A minibinder against an Aspergillaceae cytochrome b5 heme-binding domain-containing protein

Target sequence: MPTPNNNLDPPRYDPISFEELTQSDGSHPNRPILVAIKGVVFDVSSNPAFAPGGCYHVFAGKDASHAMACSSRNPKDCTAECHDIGDAEQTILDEWFECYRRKYNIVGTVMEGDQDEREDADTEDIF

Starting binder, 64 residues: MIKLTKKHYKLLKEAFKFADKKTEEGLNLKFFIRQYKKEKGKLEVTEKELKFLIKIANKILKEN

Backbone model:
Amino acid sequence: MPTPNNNLDPPRYDPISFEELTQSDGSHPNRPILVAIKGVVFDVSSNPAFAPGGCYHVFAGKDASHAMACSSRNPKDCTAECHDIGDAEQTILDEWFECYRRKYNIVGTVMEGDQDEREDADTEDIF
Amino acid sequence: MIKLTKKHYKLLKEAFKFADKKTEEGLNLKFFIRQYKKEKGKLEVTEKELKFLIKIANKILKEN
Repeated sequence: MPTPNNNLDPPRYDPISFEELTQSDGSHPNRPILVAIKGVVFDVSSNPAFAPGGCYHVFAGKDASHAMACSSRNPKDCTAECHDIGDAEQTILDEWFECYRRKYNIVGTVMEGDQDEREDADTEDIF
Repeated sequence: MIKLTKKHYKLLKEAFKFADKKTEEGLNLKFFIRQYKKEKGKLEVTEKELKFLIKIANKILKEN
């Protein structure tokens, strides 16, 4: 019996390292395809758009926050940094985030933006 | 890679008039409409990507 698209696992918020995220890019058949949005890591394995050859494959294994806000598929825009986006771009990013929260399992958080012990929050406000 | 033509862009915009922007289908249309404008009409996509977009657009237009 197929699982409905809205039947999600309880979210997990364990830290996920940058290396673990980048390895989860669809190139390894034994790994899920992961994407980070607003510091939260989603399992998008069920969406063929993120698989090799798909229109969003550039986001696979990366933080897509800035790229989604700016409607860009340039690999250089796949960053967590959103200092330079305006209100319209922020609204777009929030719409993507809320859509994905309802559709995909949350499997962790981005480790390298979330550790306050190393630095004060100045740089981590981005994540 | 193929060029997303102005005819394709107009189709996406027409479908977007009826799309629910909170759905992934609506967000997909919005993404490529905005990317097309930001690239000043010089947006290239794969054939698979074009089929994906046209399928979304036609589905929405058929329903409305």

The binder meets the target mainly through its second helix. Binder Leu27 and Phe31 lie against a largely nonpolar patch that includes target Tyr56, Phe59, Trp96 and Cys99. Around it, the target presents acidic Glu89 and Glu95 and basic Arg73 and Lys103.

Every structure and every effect on binding described here is computed, not measured. Each variant is built on and compared with the reference, the best design so far, which is initially the starting binder.

1. The complex formed with the binder bearing N28Q, F31D, R34K and E44N is likely far looser than with the reference. No reliable pose emerges, so only the old contacts offer clues. Binder Phe31 rests against target Tyr56, Phe59 and Trp96, where a charged aspartate would plausibly be costly to bury, though its effect is not isolated.

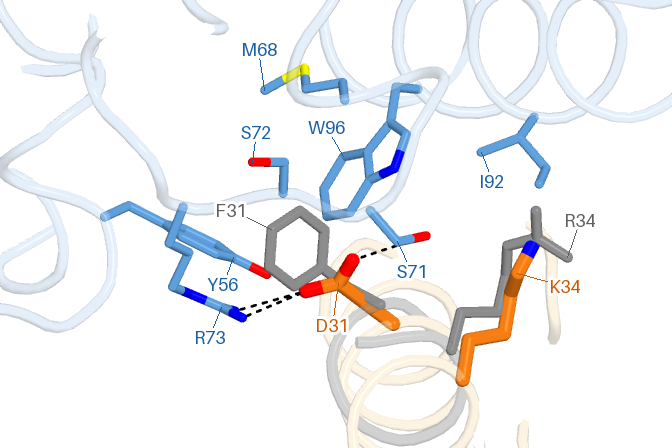
F31D and R34K, with old side chains in gray, new ones in orange, and target residues including Tyr56, Ser71 and Trp96 in blue. Dashes in these pictures mark polar contacts in a single prediction; only those that persist from model to model count as bonds in the text.

2. One would expect the variant with K22E, N28L, F31K and R34N to bind much more weakly than the reference. Its placement is uncertain. A charge again replaces the binder's Phe31 ring, leucine cannot reproduce the hydrogen bond from binder Asn28 to target Tyr56, and asparagine cannot form binder Arg34's salt bridge with target Glu89.

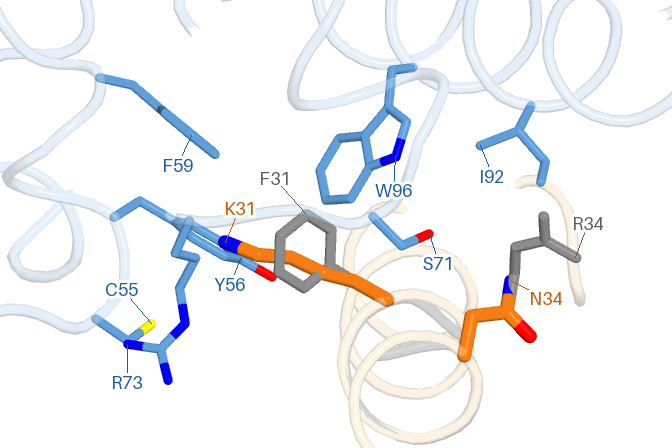
F31K and R34N laid onto the reference pose, with target Tyr56, Phe59, Ser71 and Trp96.

3. E24D with Q35M likely makes the binder far looser than the reference. Binder Asp24 keeps the salt bridge with target Lys103 but loses glutamate's hydrogen bonds to target Asn47, Tyr100 and Tyr104, suggesting that reach matters as well as charge. Binder Met35 lies against target Arg73, where glutamine makes a hydrogen bond.

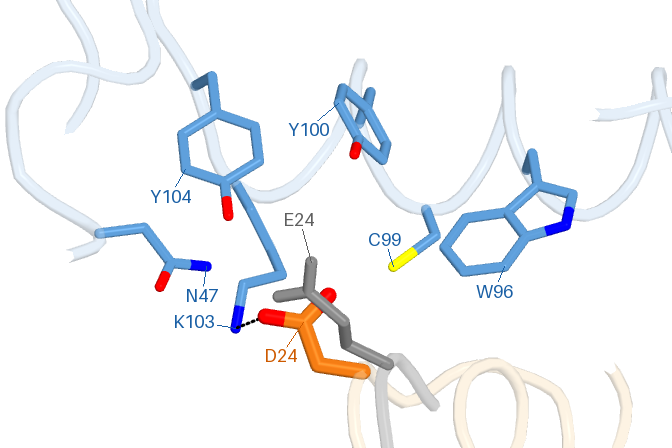
E24D with target Asn47, Tyr100, Lys103 and Tyr104.

4. Introducing F32W and Q35M greatly increases predicted affinity over the reference. Binder Trp32 gives up phenylalanine's contact with target Cys55, but stays against target Tyr56 and Arg73 and adds a hydrogen bond to that tyrosine, something an indole can do and a phenyl ring cannot. Binder Met35 again trades a hydrogen bond for packing on target Arg73, and binder Phe52 now reaches target Tyr56. Tryptophan is a plausible contributor, but neither substitution is tested alone. Both are carried forward in the new reference.

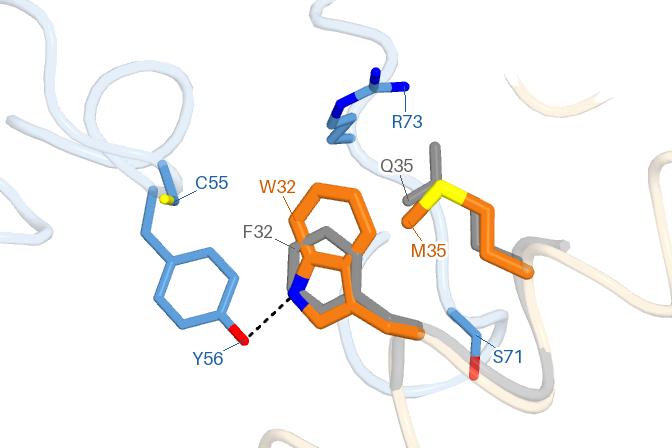
F32W and Q35M with target Cys55, Tyr56, Ser71 and Arg73.

5. With R34K and F52Y, predicted affinity sinks far below that of the reference. Binder Lys34 still touches target Ile92 but lacks arginine's bonds to target Ser71 and Glu89, which perhaps require the broad guanidinium group. Binder Tyr52 keeps phenylalanine's contacts, while binder Phe31 and Trp32 both part from target Tyr56.

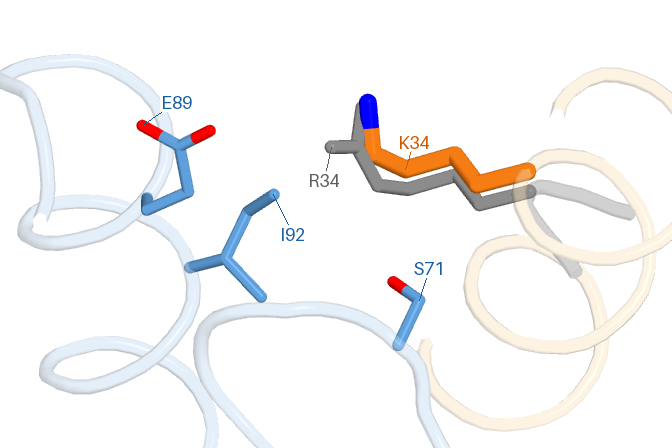
R34K with target Ser71, Glu89 and Ile92.

6. Modelled binding strength for the K30M, F31I, W32H and K48G variant is much lower than for the reference. No dependable complex is obtained. Methionine cannot keep binder Lys30's salt bridge with target Glu95, and smaller side chains at binder positions 31 and 32 may cover target Tyr56 poorly. Binder Lys48 only grazes the target in the reference.

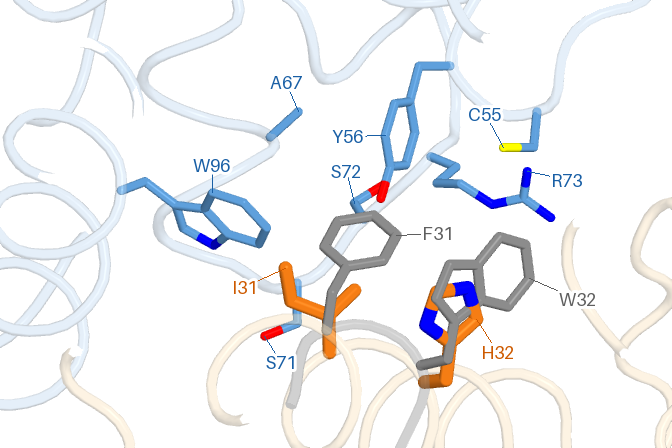
F31I and W32H with target Tyr56, Ser71, Arg73 and Trp96.

7. The complex with the binder bearing N28L and R34H is likely much looser than with the reference. Binder Leu28 contacts target Cys55 and Tyr56 without asparagine's hydrogen bond, and binder Trp32 also loses its hold on that tyrosine. Binder His34, shorter than arginine and mostly neutral, forfeits the bonds to target Ser71 and Glu89. New packing elsewhere apparently does not compensate.

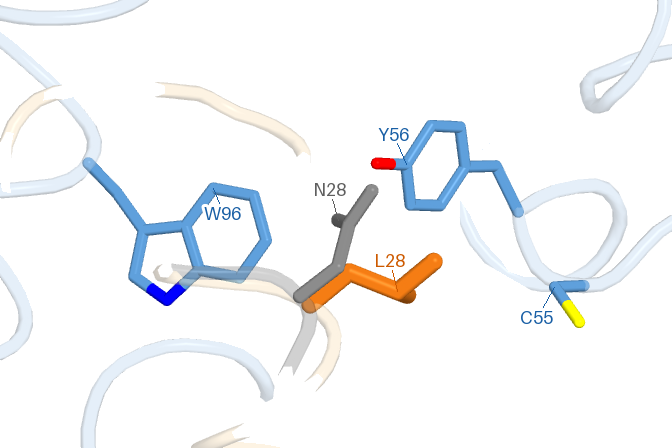
N28L with target Cys55, Tyr56 and Trp96.

8. One would expect K22Y, E24N, L27V and L43G together to weaken binding greatly relative to the reference. Binder Asn24 merely rests on target Lys103, without glutamate's salt bridge or hydrogen bonds, a plausible source of the loss. Binder Tyr22 exchanges a backbone hydrogen bond to target Arg102 for contact with target Glu95 and Glu98. Binder Val27 keeps leucine's partners, and position 43 stays marginal.

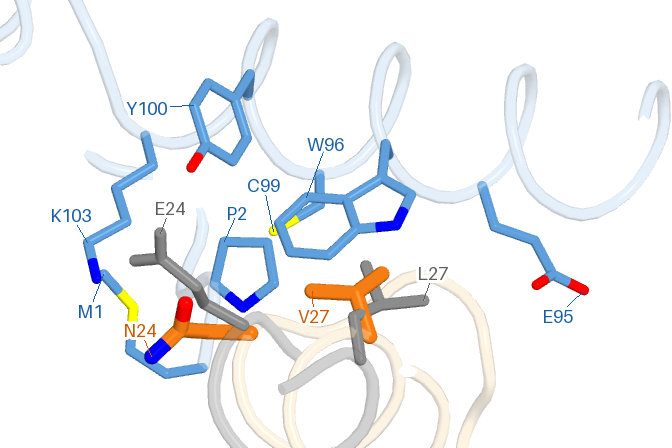
E24N and L27V with target Glu95, Trp96, Cys99, Tyr100 and Lys103.

9. K22R, K30Q, M35Q and K38A likely make the binder far looser than the reference. The variant cannot be placed with confidence. It lacks both binder Lys30, which pairs with target Glu95, and binder Lys38, which bonds to the backbone of target Cys70. Losing these polar links may matter more than the conservative change at position 22.

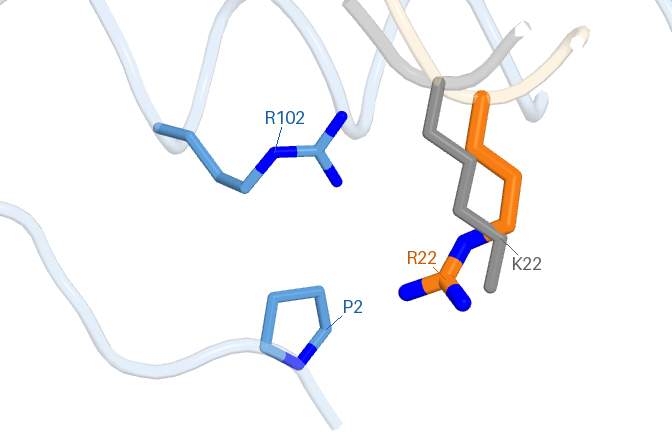
K22R with target Pro2 and Arg102.

10. Introducing T23R and K30N decreases predicted affinity relative to the reference. Binder position 23 only brushes target Cys99 with either side chain. Binder Asn30, short and neutral, loses lysine's contact with target Ile92 and its salt bridge with target Glu95. Binder Glu24 also disengages from target Tyr100, which may add to the cost.

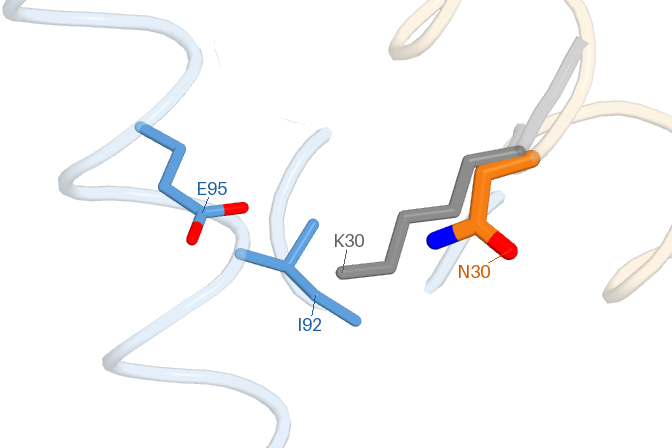
K30N with target Ile92 and Glu95.

11. With L11I, E25D, K30S and W32R, computed affinity falls below that of the reference. Binder Ser30 loses lysine's contacts, and binder Glu24 again leaves target Tyr100. Binder Arg32 brings a like charge near target Arg73 but preserves the hydrogen bond and packing with target Tyr56, perhaps limiting the damage. Binder positions 11 and 25 make no lasting target contact.

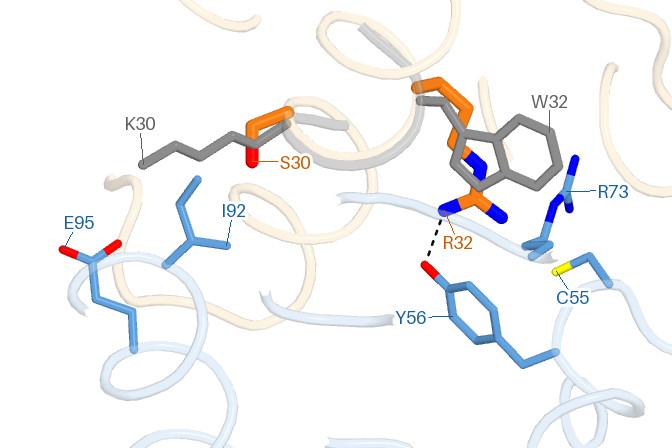
W32R and K30S with target Tyr56, Arg73, Ile92 and Glu95.

12. Predicted binding strength for the M35Q, K37E, K38R and E49D variant is far lower than for the reference. Binder Asp49 bonds to the backbone of target Cys55 but loses glutamate's salt bridge with target Arg73, possibly for want of length. Hydrogen bonds from binder Gln35 to that arginine, and from binder Arg38 to the target backbone at Cys70 and Ser71, do not rescue the variant. Binder position 37 stays clear of the target.

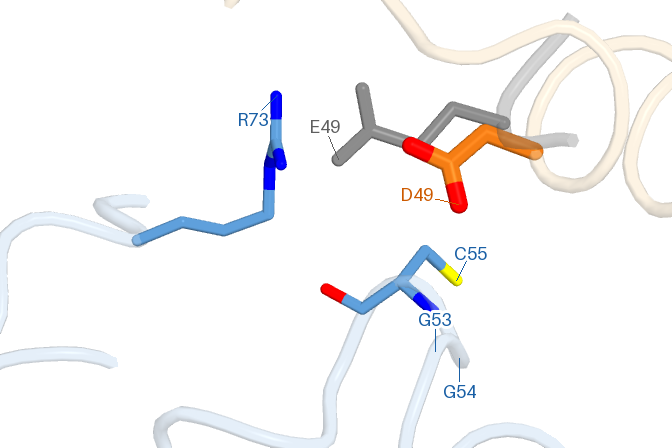
E49D with target Gly53, Gly54, Cys55 and Arg73.

13. The complex with the binder bearing K30Y, F31W, K38I and E49S is likely far looser than with the reference. No trustworthy pose results. The substitutions remove the binder's charged partners for target Glu95, Cys70 and Arg73, and tryptophan may be too bulky for the space binder Phe31 fills.

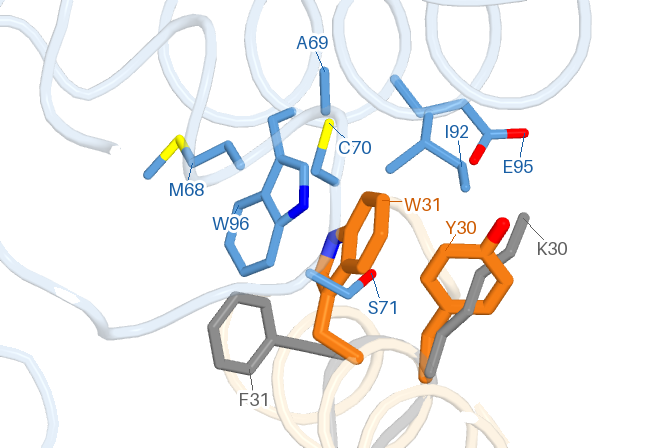
F31W and K30Y laid onto the reference pose, with target Ser71, Ile92, Glu95 and Trp96.

14. One would expect the K38L and F52V variant to bind much more weakly than the reference. Binder Leu38 cannot donate lysine's hydrogen bond to the backbone of target Cys70. Binder Val52 falls short of target Cys55 and Tyr56, and binder Trp32 no longer packs against that tyrosine. Either substitution could account for the loss.

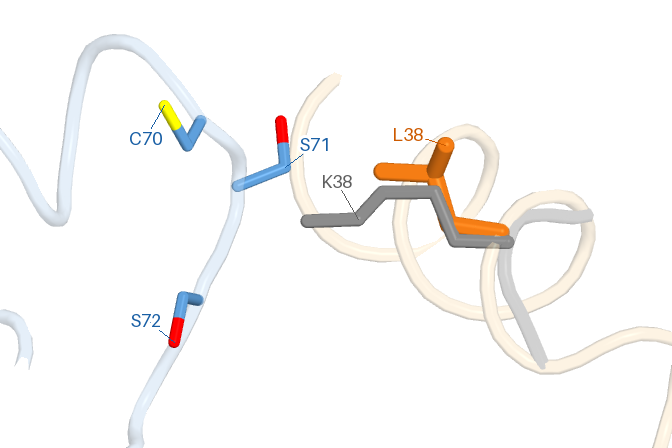
K38L with target Cys70, Ser71 and Ser72.

15. E24P, L27G, E49M and F52V likely make the binder much looser than the reference. Its position on the target is unresolved. The acidic partners of target Lys103 and Arg73 are gone, as is the binder leucine that covers target Trp96. Proline and glycine may also unsettle the binder's second helix.

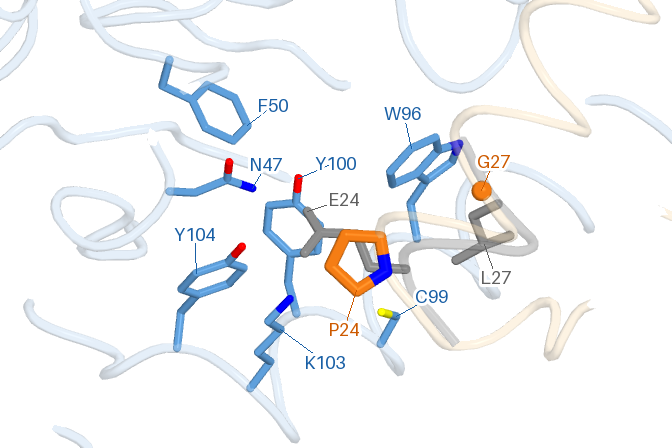
E24P and L27G laid onto the reference pose, with target Asn47, Trp96, Tyr100 and Lys103.

16. Introducing K22W, E24L, F31N and F52V sharply decreases predicted affinity relative to the reference. With no credible pose, any explanation is tentative. Leucine replaces binder Glu24 among polar target groups, while asparagine replaces binder Phe31 among aromatic ones, so both sites seem to receive mismatched chemistry.

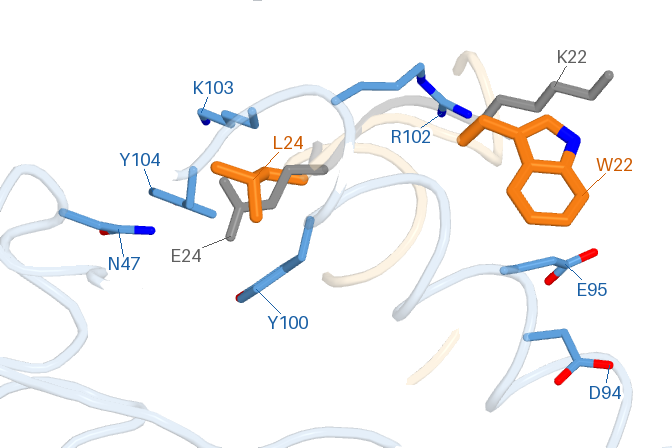
E24L and K22W laid onto the reference pose, with target Asn47, Tyr100, Arg102 and Lys103.

17. With F16Y, E25D, E44L and L61I, predicted affinity rises above that of the reference. Binder positions 16, 25 and 61 have no lasting target contact before or after, and binder Leu44 keeps the backbone hydrogen bond to target Arg73. Binder Arg34 regains packing against target Ser71, but this also occurs in weaker variants, so the contacts do not explain the gain. All four substitutions pass into the new reference.

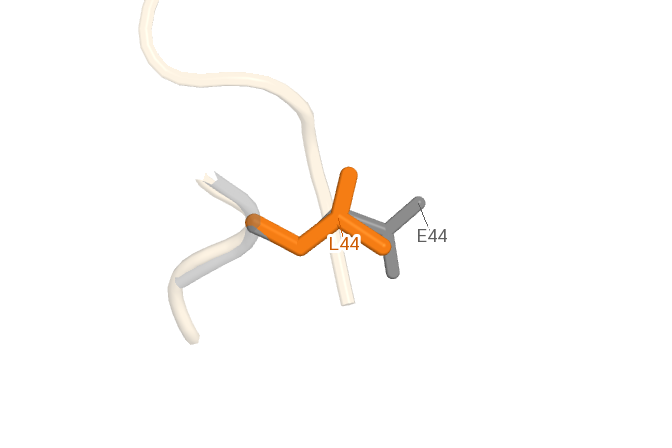
E44L, with no target residue near enough to be drawn.

18. Modelled binding strength for the F31Y and F52L variant is far lower than for the reference. Binder Tyr31 bonds to the target backbone at Ser72 and Arg73 but leaves target Tyr56 and Trp96, as though its hydroxyl draws the ring away. Binder Leu52 scarcely reaches target Cys55 and Tyr56. Binder Glu24 also trades its hydrogen bonds to target Asn47 and Tyr100 for one to target Tyr56.

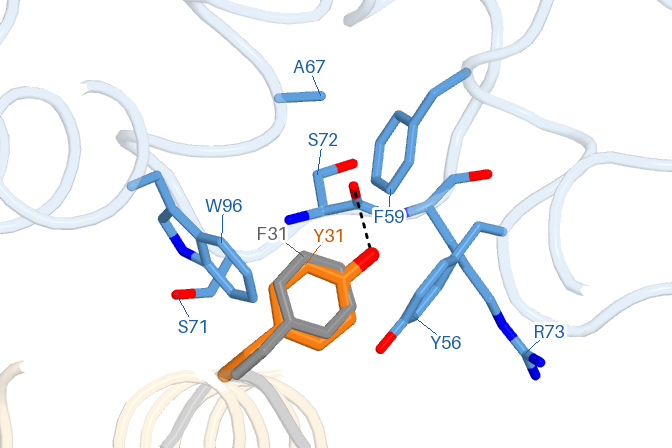
F31Y with target Tyr56, Phe59, Ser72, Arg73 and Trp96.

19. The complex with the binder bearing T23S and K55S is likely about as tight as with the reference. Binder Ser23, like threonine, only skims target Cys99, and binder position 55 stays away from the interface. Binder Glu24 loses packing against target Tyr100 but keeps its hydrogen bonds. Neither substitution is carried forward.

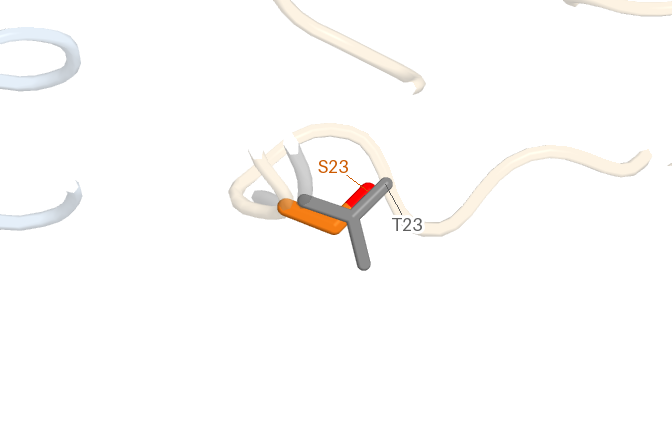
T23S, with no target residue near enough to be drawn.

The best design overall is variant 17, which carries F16Y, E25D, F32W, Q35M, E44L and L61I. It is predicted to bind far more tightly than the starting binder, and its interface is modelled with confidence.

Final binder: MIKLTKKHYKLLKEAYKFADKKTEDGLNLKFWIRMYKKEKGKLLVTEKELKFLIKIANKIIKEN

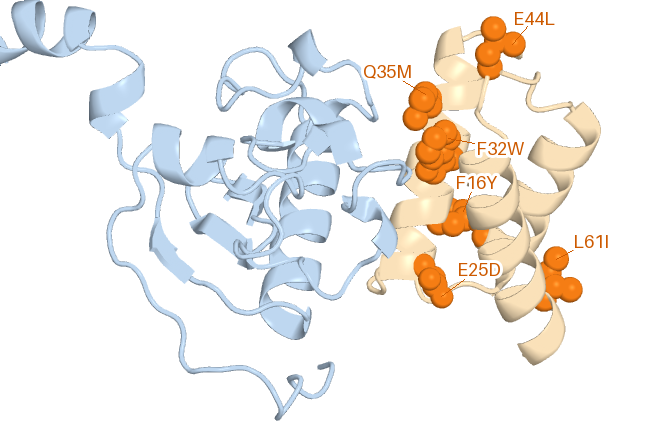
The whole final complex, with the target in pale blue, the binder in pale orange, and side chains that differ from the start as orange spheres.

The predictions favor a nonpolar center held by the binder's second helix, although every variant combines substitutions and individual roles remain inferences. Binder Leu27 and Phe31 cover target Trp96, while binder Phe31, Trp32 and Phe52 gather around target Tyr56. That tyrosine appears to suit neighbors that both pack and form hydrogen bonds, as binder Asn28 and Trp32 do. Binder Met35 lies along target Arg73.

Around the center, the predictions favor long, charged side chains. Binder Glu24 engages target Asn47, Tyr100, Lys103 and Tyr104, and binder Glu49 pairs with target Arg73. Binder Lys30 meets target Glu95, binder Arg34 links target Ser71 and Glu89, and binder Lys38 reaches the backbone of target Cys70.

They disfavor variants that shorten or neutralize these side chains, replace binder Phe31 or shrink binder Phe52. Even conservative exchanges at the interface, such as glutamate to aspartate, arginine to lysine and phenylalanine to tyrosine, accompany large predicted losses. There appears to be more freedom where side chains make little or no contact with the target.